Substitutions in a minibinder against a Streptomyces RidA family protein

Target, the RidA family protein: MADLTHITGQAPHLPGAVRAGDLIVTSGIVDPAIFQDVPPPSFRDQAQAALAQLLSFVTEAGGSADSVLRVEAYIGRAEDHSEWNEVYTAVWPVPGPARTTVVTSFAIPGIKIEMQAIAVRS

Starting binder: DALIAEIREVVRQYRAAGNEGMLRIIGGRARAFRSEDTGDYMVDIRGRMFSVPADDDDDPDDSSVRLVRN

Backbone model:
């Protein structure tokens, strides 16, 4: 059985990240403020806070922004895609991690973006 | 104390690096951006998010640091 390290997330059944050897994978990450604030933060604030949280989990698991291999993002509106690109490329200039972004509906009201990453220890 | 000093230094370095409001990685471990909703500097240190009100006078950052996400 592989040795797994679980980085504590925001709930017992939702780790921030799981590491197996050099491989790091995160849960789906949202801006935690969506659970605390009314009204929900703007798209830009959510994207930046969620990305900061994502990178914190990657770092705690032994990686860094430079060792992120892949980012998967889910946005609520196609109109926000260009702003997501701005936030993303400020952290990762070209070429950056492998990437997927899709438009979806969220089960929890107020979420405008959710993201996850695959990284390696660095 | 030491944490407050660390947060203030992150804000100082973030401001020195540019004023686009975008998320930046500071010192390899901290992350900072500027909230478009409030104008505050937002600092993530080891998974905890703090807000620092923007200061528009000539004094050094004299702002109250506030934990906004644990």
């Amino acid at each position: 059985m592989a040795d797994l390290t679980h980085i504590t997330g925001q709930a017992p059944h939702l780790p921030g990240a799981v590491r197996a050897g050099d491989l790091i994978v995160t849960s789906g990450i949202v801006d935690p403020a969506i659970f605390q604030d009314v009204p929900p933060p703007s798209f830009r604030d959510q994207a930046q806070a969620a990305l900061a949280q994502l990178l914190s989990f990657v770092t705690e698991a032994g990686g860094s922004a430079d060792s992120v291999l892949r980012v998967e993002a889910y946005i609520g509106r196609a109109e926000d895609h260009s702003e997501w690109n701005e936030v993303y490329t400020a952290v990762w200039p070209v070429p950056g991690p492998a990437r997927t972004t899709v438009v979806t509906s969220f089960a929890i009201p107020g979420i405008k973006i959710e993201m996850q990453a695959i990284a390696v220890r660095s | 104390d030491a944490l407050i000093a660390e947060i203030r230094e992150v804000v100082r370095q973030y401001r020195a690096a540019g004023n686009e409001g975008m998320l930046r990685i500071i010192g390899g471990r901290a992350r900072a951006f500027r909230s478009e909703d409030t104008g505050d500097y937002m600092v993530d240190i080891r998974g905890r998010m703090f807000s620092v009100p923007a200061d528009d006078d000539d004094d050094p950052d004299d702002s109250s640091v506030r934990l906004v996400r644990n």

All structures and outcomes here are computed predictions, with nothing measured experimentally.

1. Q: Binder Met22 rests against target Glu86, and binder Ser35 hydrogen-bonds to target Asp45. What does p.Met22Leu + p.Ser35Glu do? A: It is predicted to be very harmful, leaving no reliable binding pose. Glutamate beside the target's Asp45 may replace a hydrogen bond with repulsion. The starting binder remains the working design.

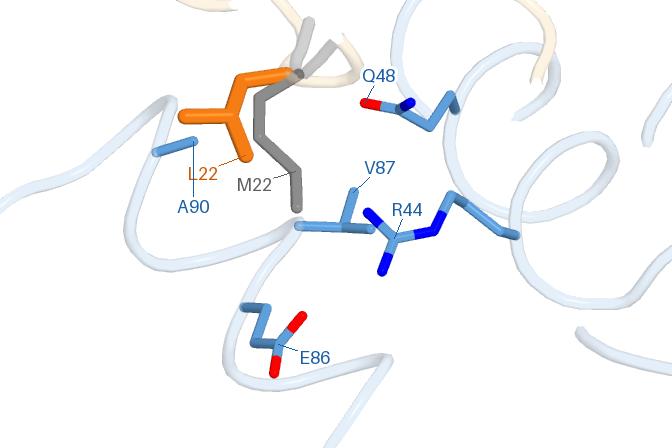
p.Met22Leu overlaid on the earlier pose near target Glu86 and Ala90, with the old side chain gray, the new orange and target residues blue. Here and below, any dashes link polar atoms that lie close in one sampled model; the discussion ignores those that don't recur across predictions.

2. Q: Gly21's backbone hydrogen-bonds to target Gln48, while Arg31 touches target Ala52, Leu55 and Ser56 and bonds to Ala52's backbone. How does p.Gly21Ser + p.Arg31His fare? A: The pair is predicted to be helpful and joins the working design. Ser21's backbone bonds to target Arg44 instead. His31 keeps the packing without the hydrogen bond, suggesting that this largely nonpolar patch needs no arginine.

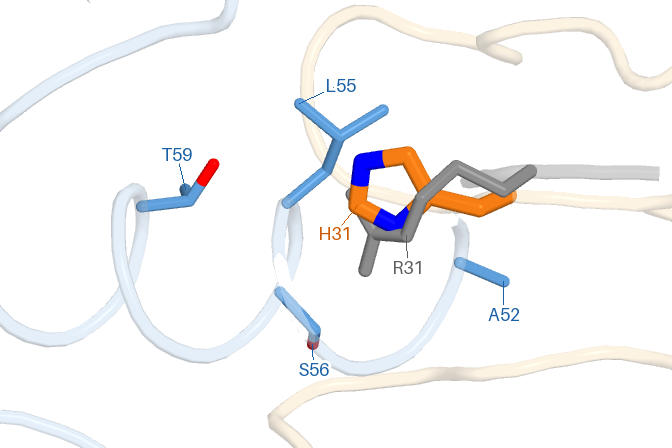
p.Arg31His with target Ala52, Leu55 and Ser56.

3. Q: Asp44 meets target Ala52 and hydrogen-bonds to target Gln53 and Ser56; Ser51 has no lasting target contact. What follows from p.Asp44Phe + p.Ser51Val? A: Predicted to be helpful, both are carried forward. Phe44 covers target Ala49, Ala52 and Gln53, while Val51 stays off the interface. Alanines leave room on a helix face, which probably suits a nonpolar ring better than a charge.

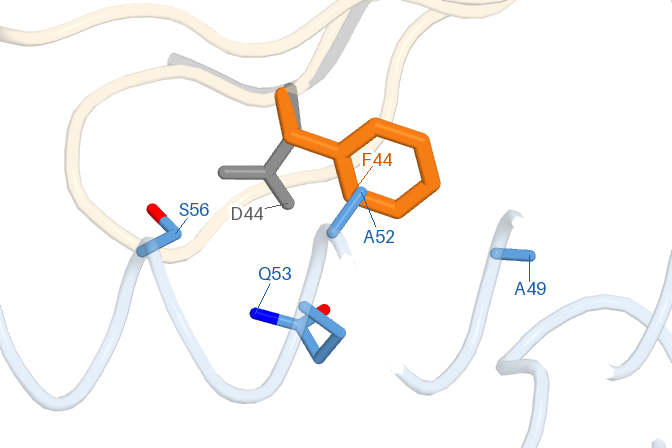
p.Asp44Phe with target Ala49, Ala52, Gln53 and Ser56.

4. Q: Phe33 lies on target Asp45, Gln48 and Ala49. Glu36 touches target Arg44 and hydrogen-bonds to target Ser42 and, through its backbone, Asp45. What about p.Phe33Glu + p.Glu36Asp? A: The prediction is very harmful, with no dependable complex. Losing the ring and adding negative charge beside the target's Asp45 is a plausible cause.

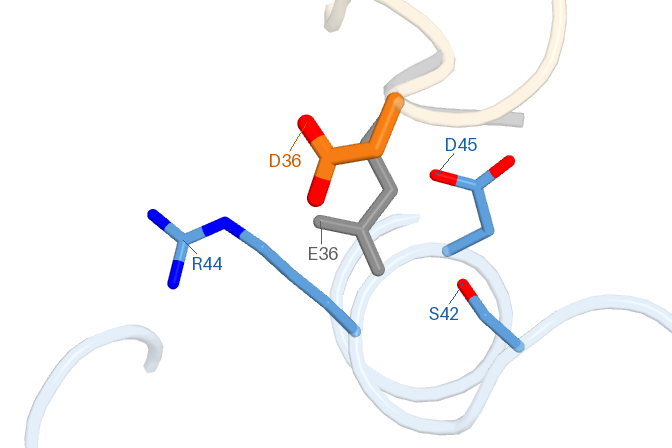
p.Glu36Asp overlaid on the earlier pose near target Ser42, Arg44 and Asp45.

5. Q: Loop residues Glu36 and Asp37 both hydrogen-bond to target Ser42, near the like-charged Asp45. How does p.Glu36Asp + p.Asp37Asn compare? A: It is predicted to be harmful. Neither replacement bonds to the serine, and Asn37 only grazes target Asp45. Those bonds apparently outweigh any relief from removing a charge.

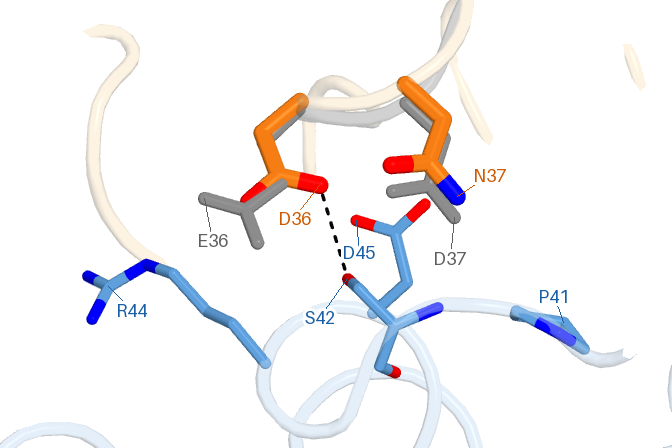
p.Glu36Asp + p.Asp37Asn with target Ser42, Arg44 and Asp45.

6. Q: Glu36 bonds to target Ser42, and Phe44 covers target Ala49, Ala52 and Gln53. What comes of p.Glu36Leu + p.Phe44Trp? A: Together they are predicted to be very harmful, and no trustworthy pose emerges. Leucine's side chain cannot hydrogen-bond, and tryptophan may be too bulky.

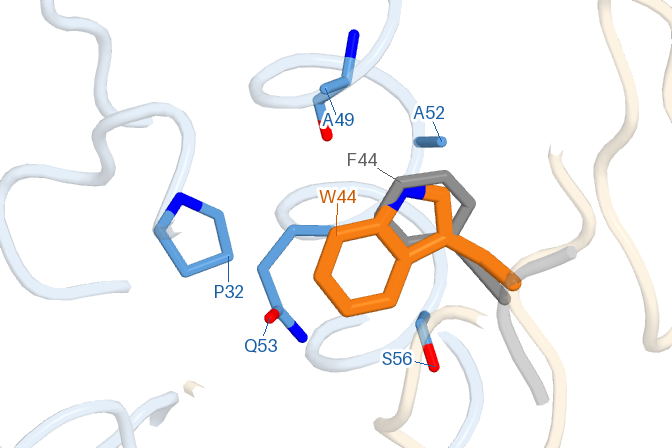
p.Phe44Trp with target Pro32, Ala49, Ala52 and Gln53.

7. Q: Met22 now touches target Ala90, and Phe33 spans target Asp45, Gln48 and Ala49. What is the effect of p.Met22Lys + p.Phe33Tyr? A: A very harmful one is predicted. Lys22 still reaches the alanine, but Tyr33 loses target Asp45. A charge or hydroxyl may be costly to bury here, though the modest contact changes hardly explain the drop.

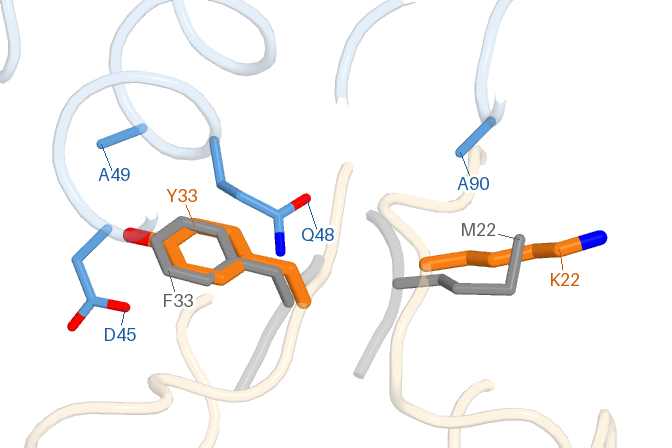
p.Met22Lys + p.Phe33Tyr with target Asp45, Gln48, Ala49 and Ala90.

8. Q: Leu23 nestles among target Leu51, Ala52 and Val91, its backbone bonded to target Gln48; Glu36 bonds to target Ser42. How does p.Leu23Tyr + p.Glu36Asp turn out? A: It is predicted to be very harmful. Tyr23 reaches target Leu55 but loses Leu51 and the Gln48 bond, so the ring probably fits poorly. Asp36 trades the serine bond for a salt bridge with target Arg44.

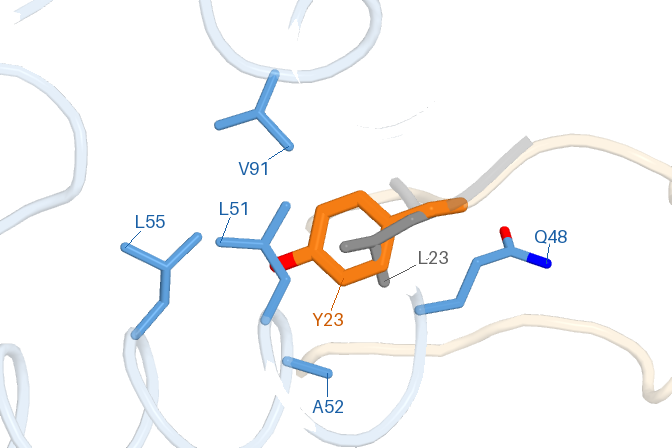
p.Leu23Tyr with target Gln48, Leu51, Ala52, Leu55 and Val91.

9. Q: Glu36 engages target Ser42, Arg44 and Asp45, and Val68 touches target Pro32 and Gln36. What does p.Glu36Phe + p.Val68Leu bring? A: The modelled effect is harmful. Leu68 adds target Ala33, and Phe36 keeps the arginine contact and backbone bond. The missing hydrogen bond to target Ser42 may again be responsible.

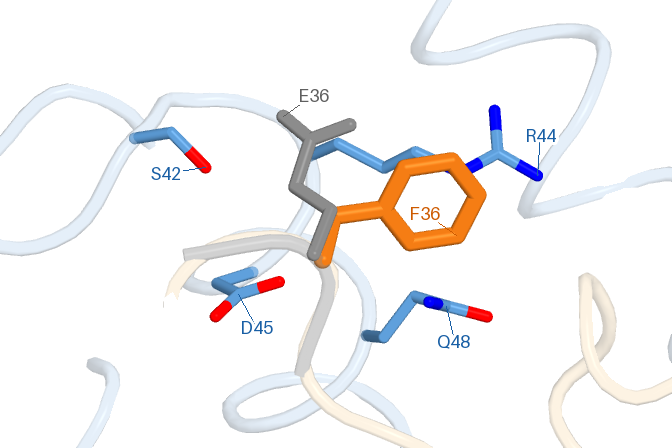
p.Glu36Phe with target Ser42, Arg44 and Asp45.

10. Q: The strand residues Phe33 and Phe44 flank target Ala49. What happens with p.Phe33Asp + p.Phe44Pro? A: No credible pose remains, and the pair is predicted to be very harmful. Both rings disappear, aspartate may repel target Asp45, and proline probably disrupts the strand.

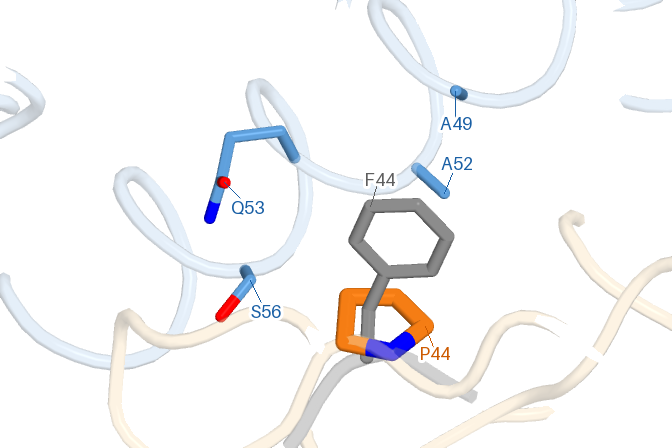
p.Phe44Pro with target Ala49, Ala52, Gln53 and Ser56.

11. Q: Phe33 touches target Asp45, Gln48 and Ala49, while Ile45 only brushes target Ser56. What about p.Phe33Lys + p.Ile45Glu? A: This is predicted to be very harmful. Lys33 forms a salt bridge with target Asp45, but Leu23's backbone bond to target Gln48 disappears. Charge pairing seems a poor replacement for the ring, though Glu45, still peripheral, might also destabilize its strand.

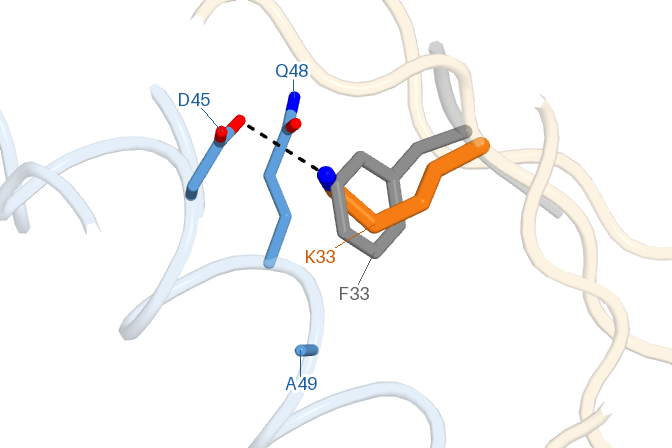
p.Phe33Lys with target Asp45, Gln48 and Ala49.

12. Q: Arg46 leans on target Glu60, and Arg69's backbone bonds to target Gln36. How does p.Arg46Asn + p.Arg69Gln do? A: The prediction is harmful. Gln69 keeps the backbone bond, but Asn46 scarcely reaches the glutamate. Removing positive charge may weaken attraction to this acidic target.

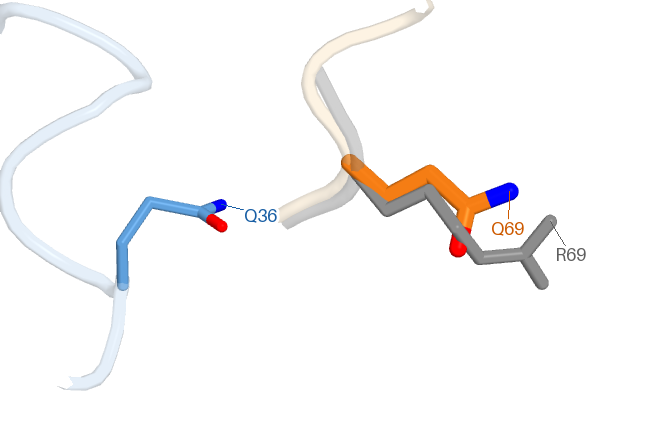
p.Arg69Gln with target Gln36.

13. Q: Ser21's backbone bonds to target Arg44, and Leu23's to target Gln48 beside Leu51, Ala52 and Val91. What results from p.Ser21Asp + p.Leu23Pro? A: The pair is predicted to be very harmful. Asp21 keeps its bond, but Pro23 touches only target Ala90. Proline lacks both an amide hydrogen and leucine's reach, which likely explains the lost contacts.

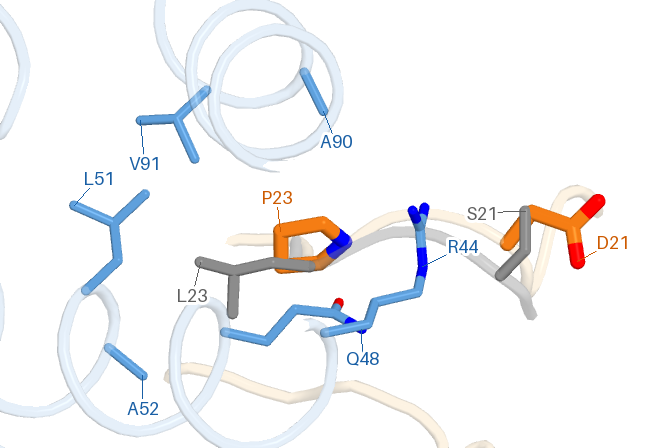
p.Ser21Asp + p.Leu23Pro with target Arg44, Gln48, Leu51, Ala90 and Val91.

14. Q: Ser21 contacts target Arg44, and Asp37 hydrogen-bonds to the side chain and backbone of target Ser42. What of p.Ser21Asp + p.Asp37Phe? A: It is predicted to be very harmful, with no convincing placement of the binder. Phenylalanine cannot make those bonds, although a cost from Asp21 cannot be excluded.

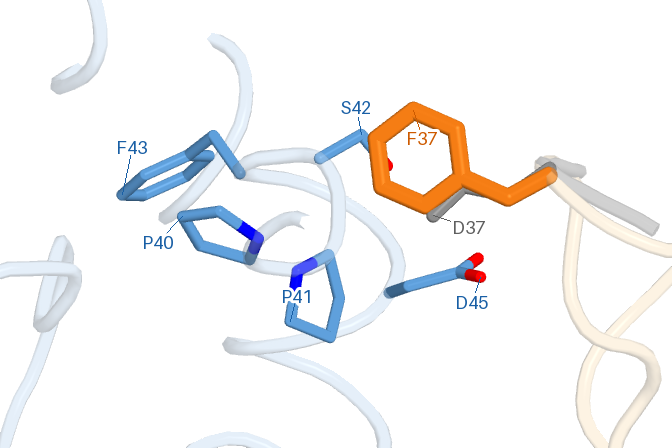
p.Asp37Phe overlaid on the earlier pose near target Pro41, Ser42 and Asp45.

15. Q: His31 sits on target Ala52 and Leu55, and Phe33 on target Asp45, Gln48 and Ala49. How does p.His31Ile + p.Phe33Trp fare? A: A very harmful effect is predicted. Ile31 keeps histidine's partners, but Trp33 exchanges target Asp45 for Ala52, and Phe44 loses target Ala49. The larger ring may crowd its neighbor.

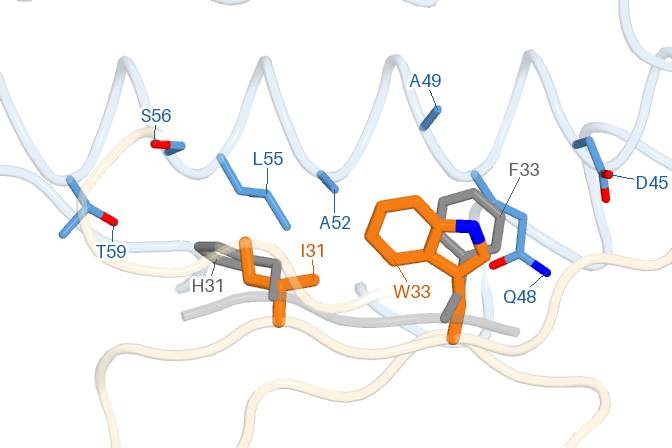
p.His31Ile + p.Phe33Trp with target Asp45, Gln48, Ala49, Ala52 and Leu55.

16. Q: His31 touches target Ala52 and Leu55, and Met49 touches target Pro32. What does p.His31Val + p.Met49Lys do? A: It is predicted to be helpful and enters the working design. Val31 preserves the nonpolar contacts. Lys49 stays against the proline and adds a salt bridge to target Asp31, a plausible source of the gain. Phe44 also reaches target Pro32.

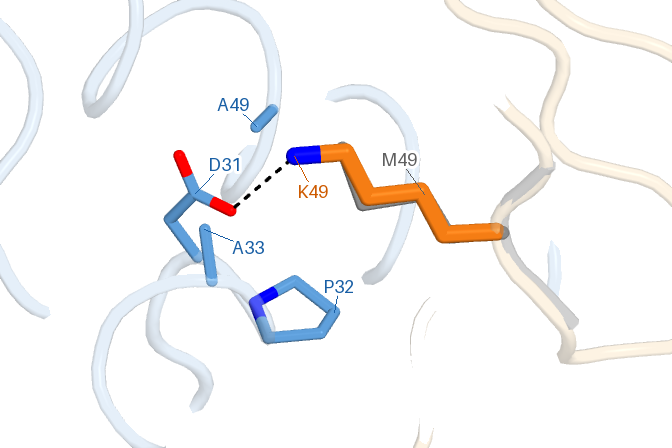
p.Met49Lys with target Asp31 and Pro32.

17. Q: Arg34 skims target Gln48, while Phe44 covers target Pro32, Ala49, Ala52 and Gln53. What follows from p.Arg34Lys + p.Phe44Trp? A: The pair is predicted to be very harmful. Lys34 remains marginal. Trp44 hydrogen-bonds to target Gln53 and reaches Ser56 but leaves Pro32. Leu23, Phe33 and Gly47 also lose contacts, suggesting that extra bulk shifts the binder.

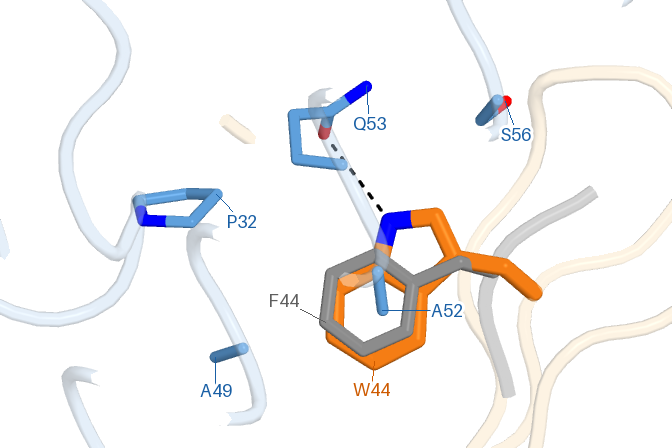
p.Phe44Trp with target Pro32, Ala49, Ala52, Gln53 and Ser56.

18. Q: Met22 touches target Ala90, and Phe44 bridges target Pro32 and the helix around Ala52. What about p.Met22Trp + p.Phe44Tyr? A: These are predicted to be very harmful. Trp22 adds target Arg44, Glu86 and Val87, but Tyr44 leaves target Pro32, and Lys49's salt bridge breaks. The larger side chains may gain surface at the expense of fit.

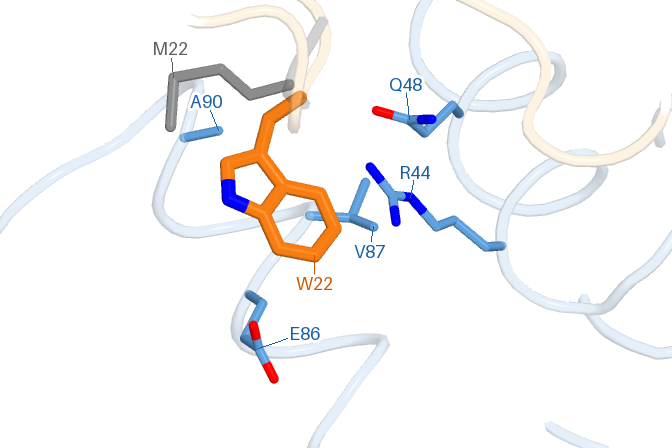
p.Met22Trp with target Arg44, Glu86, Val87 and Ala90.

The best design overall comes from round 16 and is predicted to bind far better than the start. It carries p.Gly21Ser + p.Arg31Val + p.Asp44Phe + p.Met49Lys + p.Ser51Val.

Final binder: DALIAEIREVVRQYRAAGNESMLRIIGGRAVAFRSEDTGDYMVFIRGRKFVVPADDDDDPDDSSVRLVRN

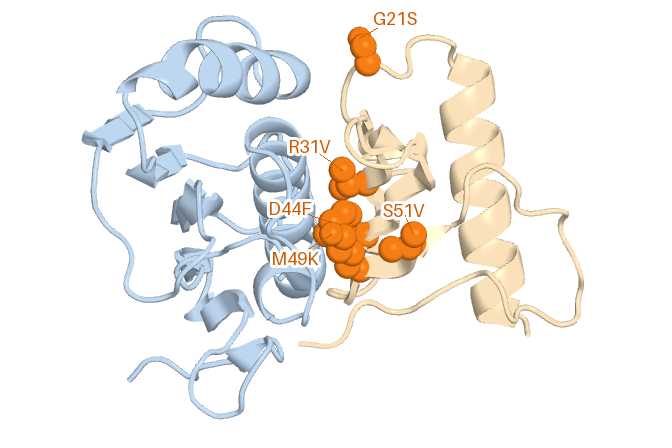
The final complex, with the target pale blue, the binder pale orange and side chains that differ from the start as orange spheres.

Because substitutions come in pairs, individual preferences remain inferences. The predictions favor nonpolar cover for the target helix running from Asp45 to Leu55: phenylalanine at binder positions 33 and 44, leucine at 23 with its backbone bond to target Gln48, and a compact residue such as valine at 31. Around this core they favor binder Glu36 and Asp37 bonding to target Ser42, Ser35 bonding to target Asp45, Lys49 pairing with target Asp31, and keeping Met22 and the arginines at 46 and 69. They disfavor larger rings or charges in place of the phenylalanines, tyrosine at 23, proline at 23 or 44, and giving up the hydrogen bonds to target Ser42.